Mutating a minibinder against ribosomal protein eL22

Target, large ribosomal subunit protein eL22: MAVKPVSTPKAAKRVFKIDCSLPLGDSIFDMDNFQQYIASRIKVNGKTANLGEDIVVEADGDFLNVTTTIAFSKRYLKYLTKKFLKKNNFRDYMRVSATGSYTYTIKYFDLEGGDEEFEGEEEEN

Starting design, an 81-residue minibinder: SEEEEIEAAFVALMEELVEEYGAEVFEQYPGLSAEDQVDILMQILLMILFEEFGDLTEEQEDRYTDLIDEAAKARIKELRQ

Co-folded model of the target and the binder:
Amino acid sequence: MAVKPVSTPKAAKRVFKIDCSLPLGDSIFDMDNFQQYIASRIKVNGKTANLGEDIVVEADGDFLNVTTTIAFSKRYLKYLTKKFLKKNNFRDYMRVSATGSYTYTIKYFDLEGGDEEFEGEEEEN
Amino acid sequence: SEEEEIEAAFVALMEELVEEYGAEVFEQYPGLSAEDQVDILMQILLMILFEEFGDLTEEQEDRYTDLIDEAAKARIKELRQ
């Protein structure tokens, strides 16, 4: 029997998340376009739209979830997300940061260090 | 320095993998655009290289990803011409 040359080994199920809540809340980010872009750029056996059961790309509220049962690098998601932001001219305003072992968050650039909203909140001393 | 040694080891492995996997991607997917070939190559390289170098800061990962992207694009361009 013929043996296929390139195979991605099965792996434990993982859910990778991209938190898009900030740009979605400002109505400048199109989750459907982002979902389609990510799904179109992840290749299985060199083909788009061949994700099948191995990789599932779904929007869940303000998050884009990528569920995998094969070996997959979260750094490729960061790479694709940055390309999407550049393609849509968002890179001047937005960055992609790791906020968990399997989570990236799309954030705005912070011009002042980010403390202008709160000026005295104290929960404990 | 330790960071310089890590980067040198990373680049050495990256260059070897770009040469080998770049040729493999080009040969196996001749009908795809250059952009698609680069993306397949990037998906492979990011998986392998960051498995081998697992204790990097986010800043190092960003910088090394830019190096990989530049090398992958250059390799695919070379192979197509």

The site is rich in positive charge. Target helices supply R41, R75, Y76, K78, Y79, K82 and K83, loops add K43, G46 and A71 to S73, and a strand contributes S97 and A98. The binder meets it mainly with its second and third helices. All structures and outcomes here are computed, and none has been confirmed by experiment. Each variant is built on the running best, initially the starting design, and compared with it.

D39E+E58S changes two acidic binder residues. D39 forms salt bridges with target R41 and K83, while E58 pairs with target K78, lies against S97 and A98, and hydrogen bonds to the A98 backbone. The variant is a poorer predicted binder. E39 keeps its bridges and adds target K43, but binder E35 loses R41, and S58 holds no lasting contact. This variant alone cannot separate the two effects.

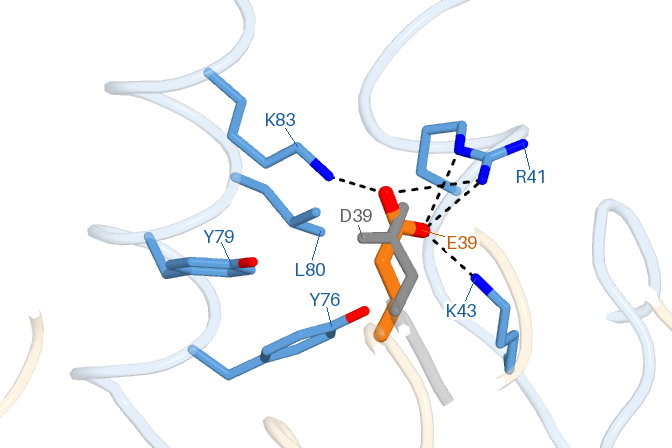
D39E among target R41, K43 and K83, with the old side chain gray, the new one orange and target residues blue. Dashes in these pictures mark polar contacts in a single prediction; some don't hold up in repeat predictions, and the text doesn't count them.

Q43H replaces a helix 2 glutamine that touches target Y76 and hydrogen bonds to the backbone of target K43. Predicted binding is about the same, so the mutation is not kept. H43 rests against target F72 and Y76 and bonds to the S73 backbone, so one backbone hydrogen bond may substitute for another.

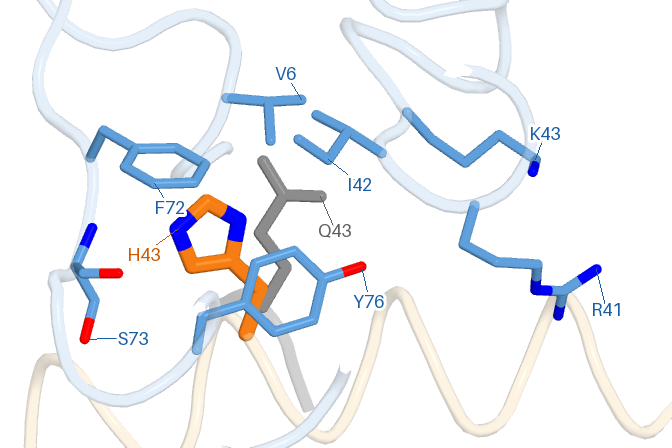
Q43H with target K43, F72, S73 and Y76.

D39E by itself lengthens the acid that bridges target R41 and K83. The variant is about as likely to bind, by the model, and the running best stays. Again E39 gains target K43 while binder E35 loses R41, apparently an even trade. This points to E58S as the cost in the earlier pair.

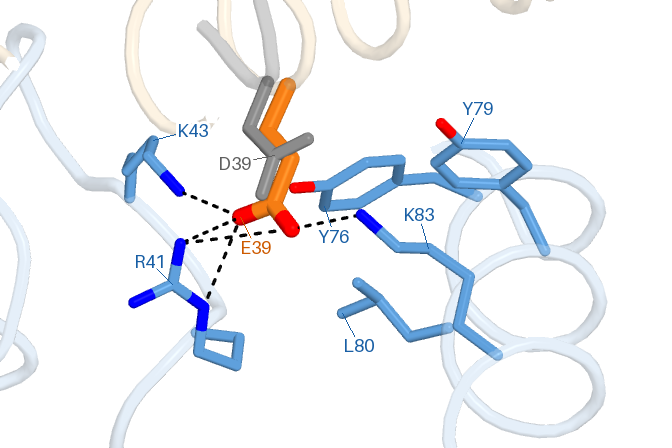
D39E with target R41, K43, Y79 and K83.

E58V puts a small branched hydrophobe in place of the helix 3 glutamate spanning target K78, S97 and A98. This is a far poorer predicted binder. V58 only grazes K78. Valine can form neither the salt bridge nor the side-chain hydrogen bond, which probably explains much of the drop.

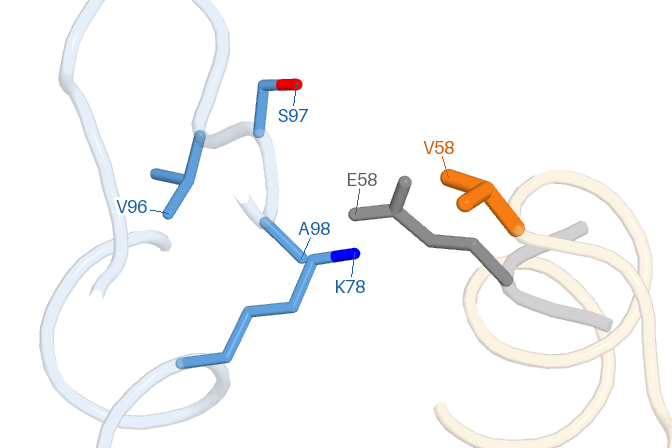
E58V beside target K78, S97 and A98.

D39R+I40V reverses the charge facing target R41 and K83 and trims an isoleucine that lies against target K43 and G46. By the model, the variant is less likely to bind. The binder adopts a different pose, with R39 against target V6 and V40 against P9 and A71. Repulsion of arginine by the basic patch is a plausible cause, though neither mutation is tested alone.

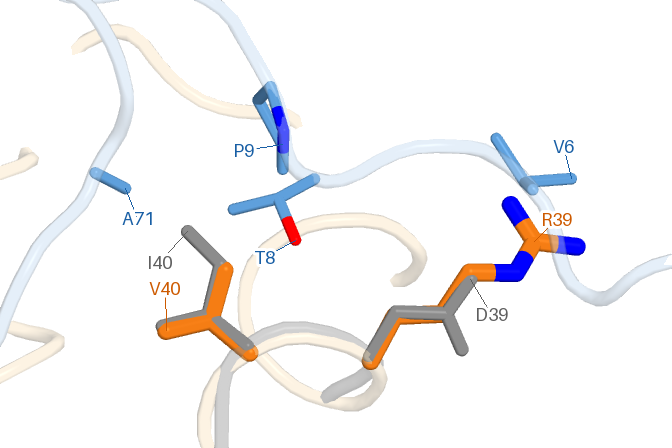
D39R+I40V near target V6, P9 and A71, with the old binder laid onto the new pose.

E58D keeps the charge that pairs with target K78 but shortens the side chain that reaches S97 and A98. The result is a poorer predicted binder. D58 merely brushes A98 and makes no salt bridge, suggesting that this position needs length as well as charge.

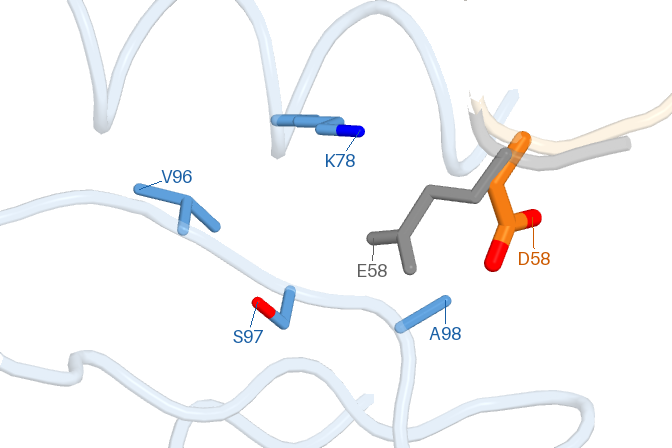
E58D with target K78, V96, S97 and A98.

L32A+D39G shrinks a loop leucine that skims target G46 and removes the side chain bridging R41 and K83. The variant is less likely to bind, by the model. A32 has no stable contact, and G39 only just meets target Y76. Binder E35 and D36 lose their bridges to target K83 and K43, respectively, and binder K73 sits near the like-charged K83. A weakened charge network is the likely problem, although L32A may contribute.

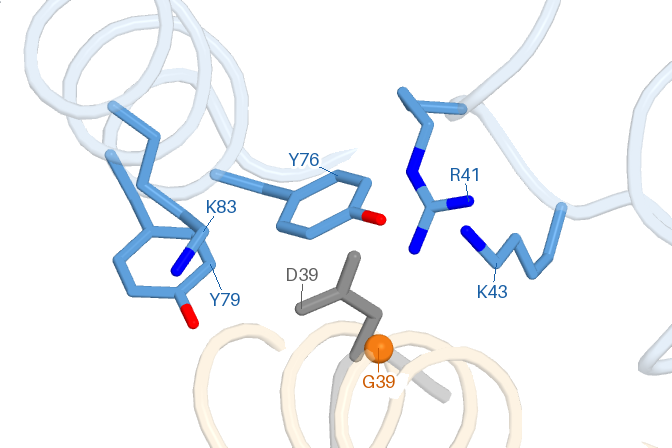
D39G with target R41, K43, Y76 and K83.

F50W enlarges the helix 2 aromatic ring that rests on target R75. It makes a far poorer predicted binder. W50 still touches R75, but binder E35 loses its bridge to target R41, and binder E58 slips off A98. The larger ring may disturb how the binder sits, though these changes do not fully explain so large a drop.

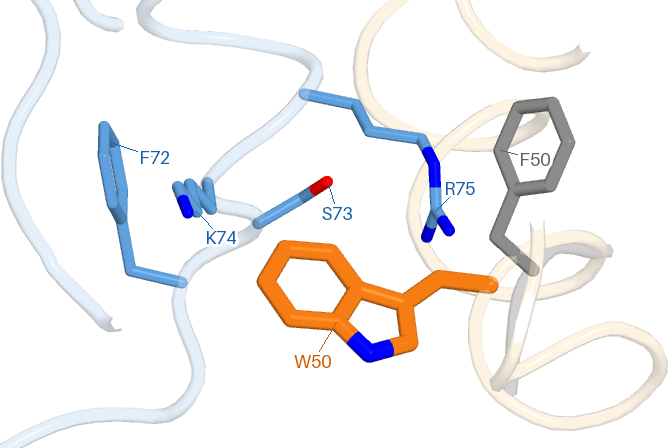
F50W next to target F72, S73, K74 and R75.

Q43V swaps the glutamine that contacts target Y76 and the K43 backbone for a short nonpolar residue. By the model, this variant is much less likely to bind. V43 still touches Y76 but makes no hydrogen bond, and binder E58 loses its close fit with target S97 and A98. Taken with histidine, this suggests that position 43 needs a side chain able to bond to the target backbone.

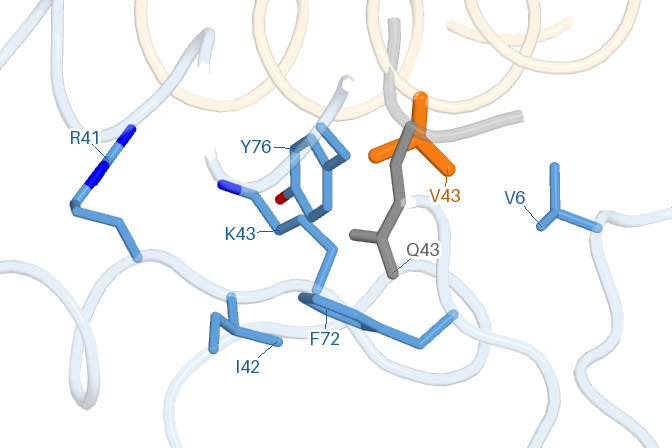
Q43V with target I42, K43, F72 and Y76.

L46D places an acid where a helix 2 leucine lies against target Y76 and Y79. The variant is a far poorer predicted binder. The model cannot place it with confidence, so no new contacts can be read. Burying a short, charged side chain against the tyrosines is probably costly, even on a basic target.

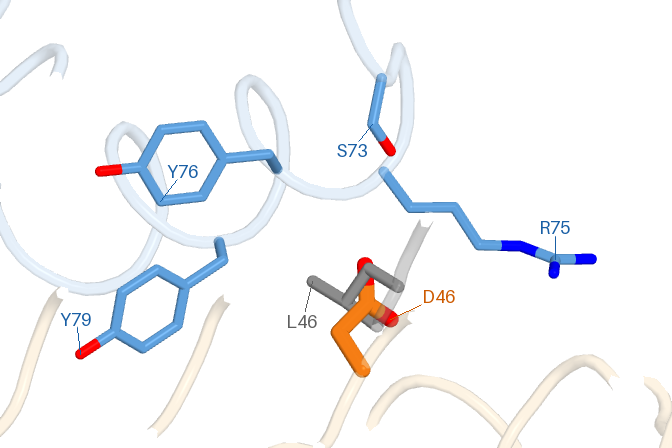
L46D with target R75, Y76 and Y79.

I44K changes a helix 2 isoleucine that has no lasting contact with the target. The variant is a better predicted binder and becomes the running best. K44 makes no steady contact either, so the interface does not explain the gain. An effect on the binder's own helix or surface is possible.

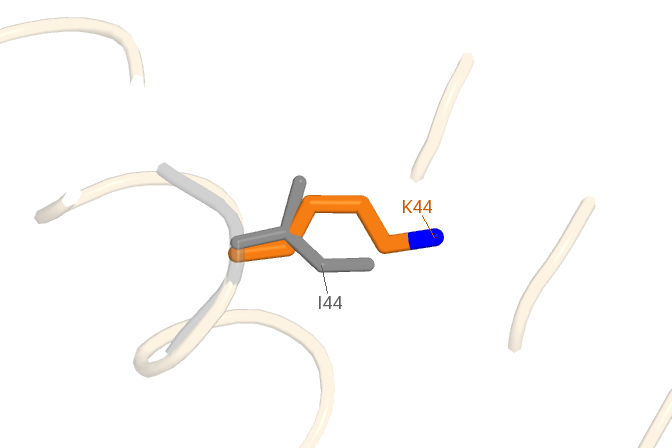
I44K, with no target residue close enough to be drawn.

D69E lengthens a helix 3 aspartate that touches target Y79 and hydrogen bonds to it. The variant is more likely to bind, by the model, and is carried forward along with I44K. E69 stays against Y79 without the hydrogen bond, and binder D39 now bonds to that tyrosine. The gain may come from this handover, which ties Y79 to the acid already holding target R41 and K83.

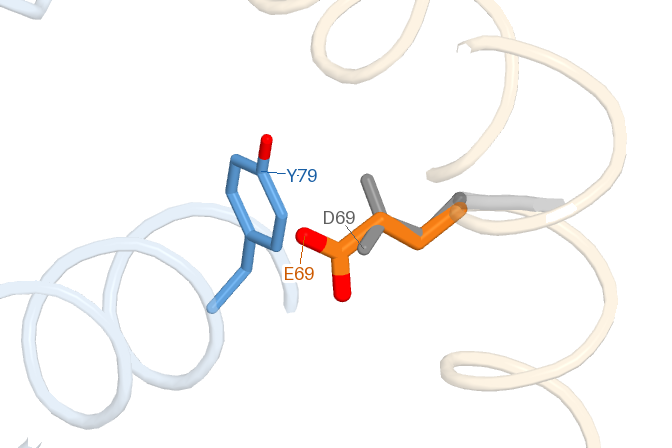
D69E beside target Y79.

E35N removes the charge from a helix 2 residue that bridges target R41 and K83. It is neither a better nor a poorer predicted binder, and the running best stands. N35 hydrogen bonds to K83, while binder D36 loses its bridge to target K43. The charge at 35 seems dispensable, perhaps because D39 serves the same target residues.

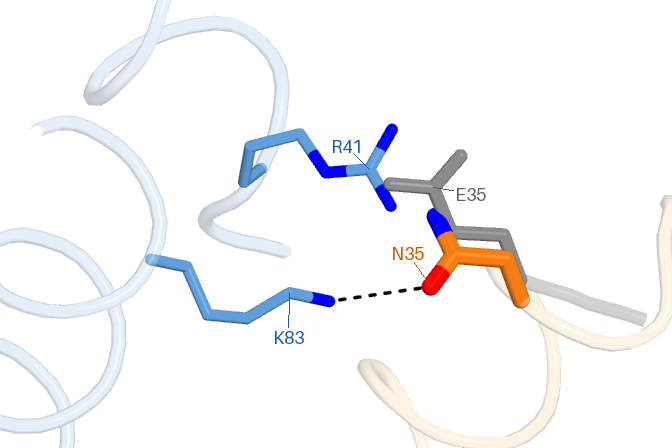
E35N with target R41 and K83.

L46M substitutes a longer, more flexible hydrophobe for the leucine, which now touches target R75, Y76 and Y79. This variant is less likely to bind, by the model. M46 keeps the same neighbors, but binder D36 loses its bridge to target K43, and binder E58 loses S97. Methionine may fit the spot less well, though its own contacts do not show why.

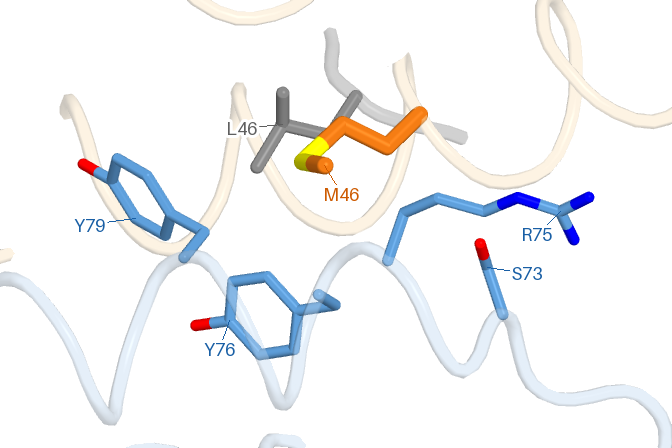
L46M with target S73, R75, Y76 and Y79.

L46Q+M47I puts a neutral amide in place of that leucine against target R75, Y76 and Y79, and changes the adjacent methionine, which touches target A71. The pair gives a better predicted binder and joins the running best. Q46 lies along R75 and Y76 and hydrogen bonds to the backbone of both, while I47 covers A71 and F72. Binder M42 also gains target Y76, and D39 settles against Y79, although D36 loses its bridge to K43. Glutamine may supply backbone bonds without the buried charge of aspartate, and isoleucine may fit the loop more closely, but neither can be credited separately.

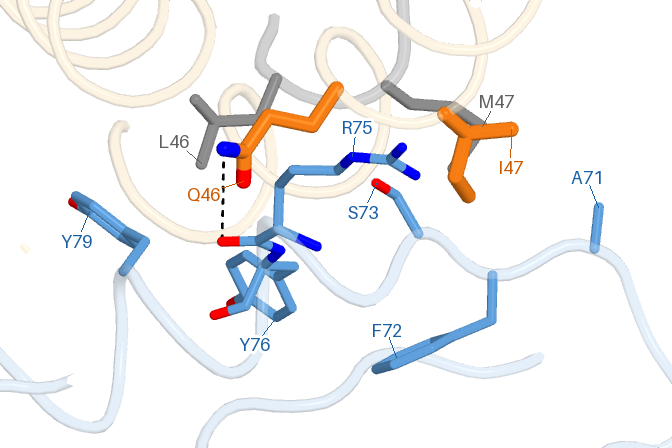
L46Q+M47I with target A71, F72, R75, Y76 and Y79.

Q43E turns the amide into an acid at a position now touching target I42, K43 and Y76 and bonded to the K43 backbone. By the model, the variant is far less likely to bind. The pose shifts and E43 retains only Y76. Binder Y29 loses contacts with target K43 and G46, and a new bridge from binder D66 to target K82 does not compensate. Unlike glutamine and histidine, charged glutamate cannot donate a hydrogen bond, which is probably what the target backbone requires.

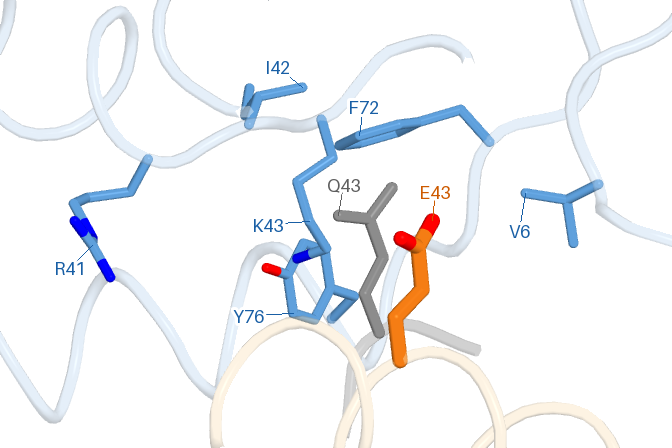
Q43E with target R41, I42, K43 and Y76.

D39E returns on the current background, where D39 bridges target R41 and K83, touches and hydrogen bonds to Y79, and makes a backbone hydrogen bond with Y76. This time it is a far poorer predicted binder, and the model finds no reliable placement for it. The more tightly engaged position probably leaves no room for an extra methylene. A mutation tolerated on one background need not be tolerated on another.

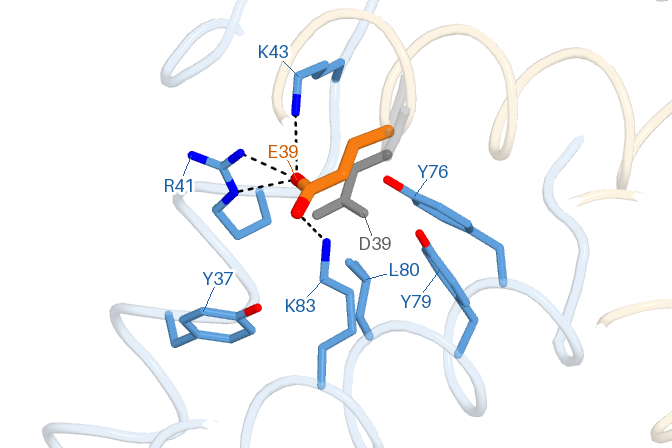
D39E with target R41, Y76, Y79, L80 and K83.

The best design overall carries I44K+L46Q+M47I+D69E. It is a far better predicted binder than the starting design, and its interface is modelled with confidence.

Final design: SEEEEIEAAFVALMEELVEEYGAEVFEQYPGLSAEDQVDILMQKLQIILFEEFGDLTEEQEDRYTDLIEEAAKARIKELRQ

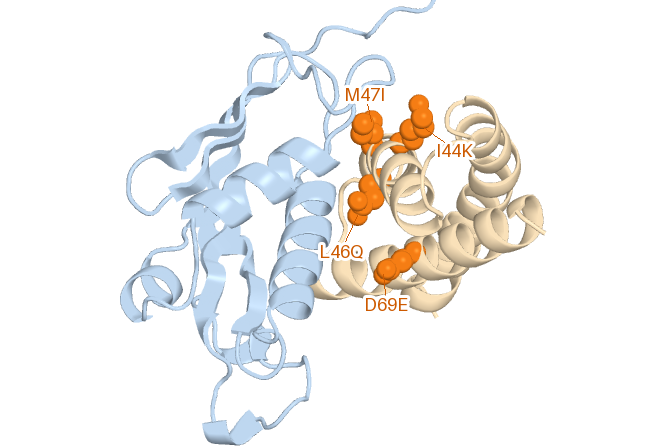
The final complex, with the target pale blue, the binder pale orange and side chains that differ from the start as orange spheres.

Against this target, the predictions favor acids of the right length around a largely uncharged center. Binder position 39 suits aspartate, which links target R41, K83 and Y79, and position 58 suits glutamate, which reaches K78 and the A98 backbone. Binder E61 and D62 add bridges to target R75, K78 and K82, while position 35 tolerates a neutral amide. In the center, the model favors a hydrogen bond donor at 43, glutamine at 46 together with isoleucine at 47, and phenylalanine at 50 against target R75. It also prefers glutamate at 69 beside target Y79 and, for reasons the contacts do not reveal, lysine at 44.

The predictions argue against acids at 43 or 46 despite the target's positive charge, and against valine at 43, methionine at 46, tryptophan at 50 and shorter side chains at 58. Removing or reversing the charge at 39 also looks unfavorable, though each is seen only alongside another mutation, and even glutamate is disfavored there in the final design.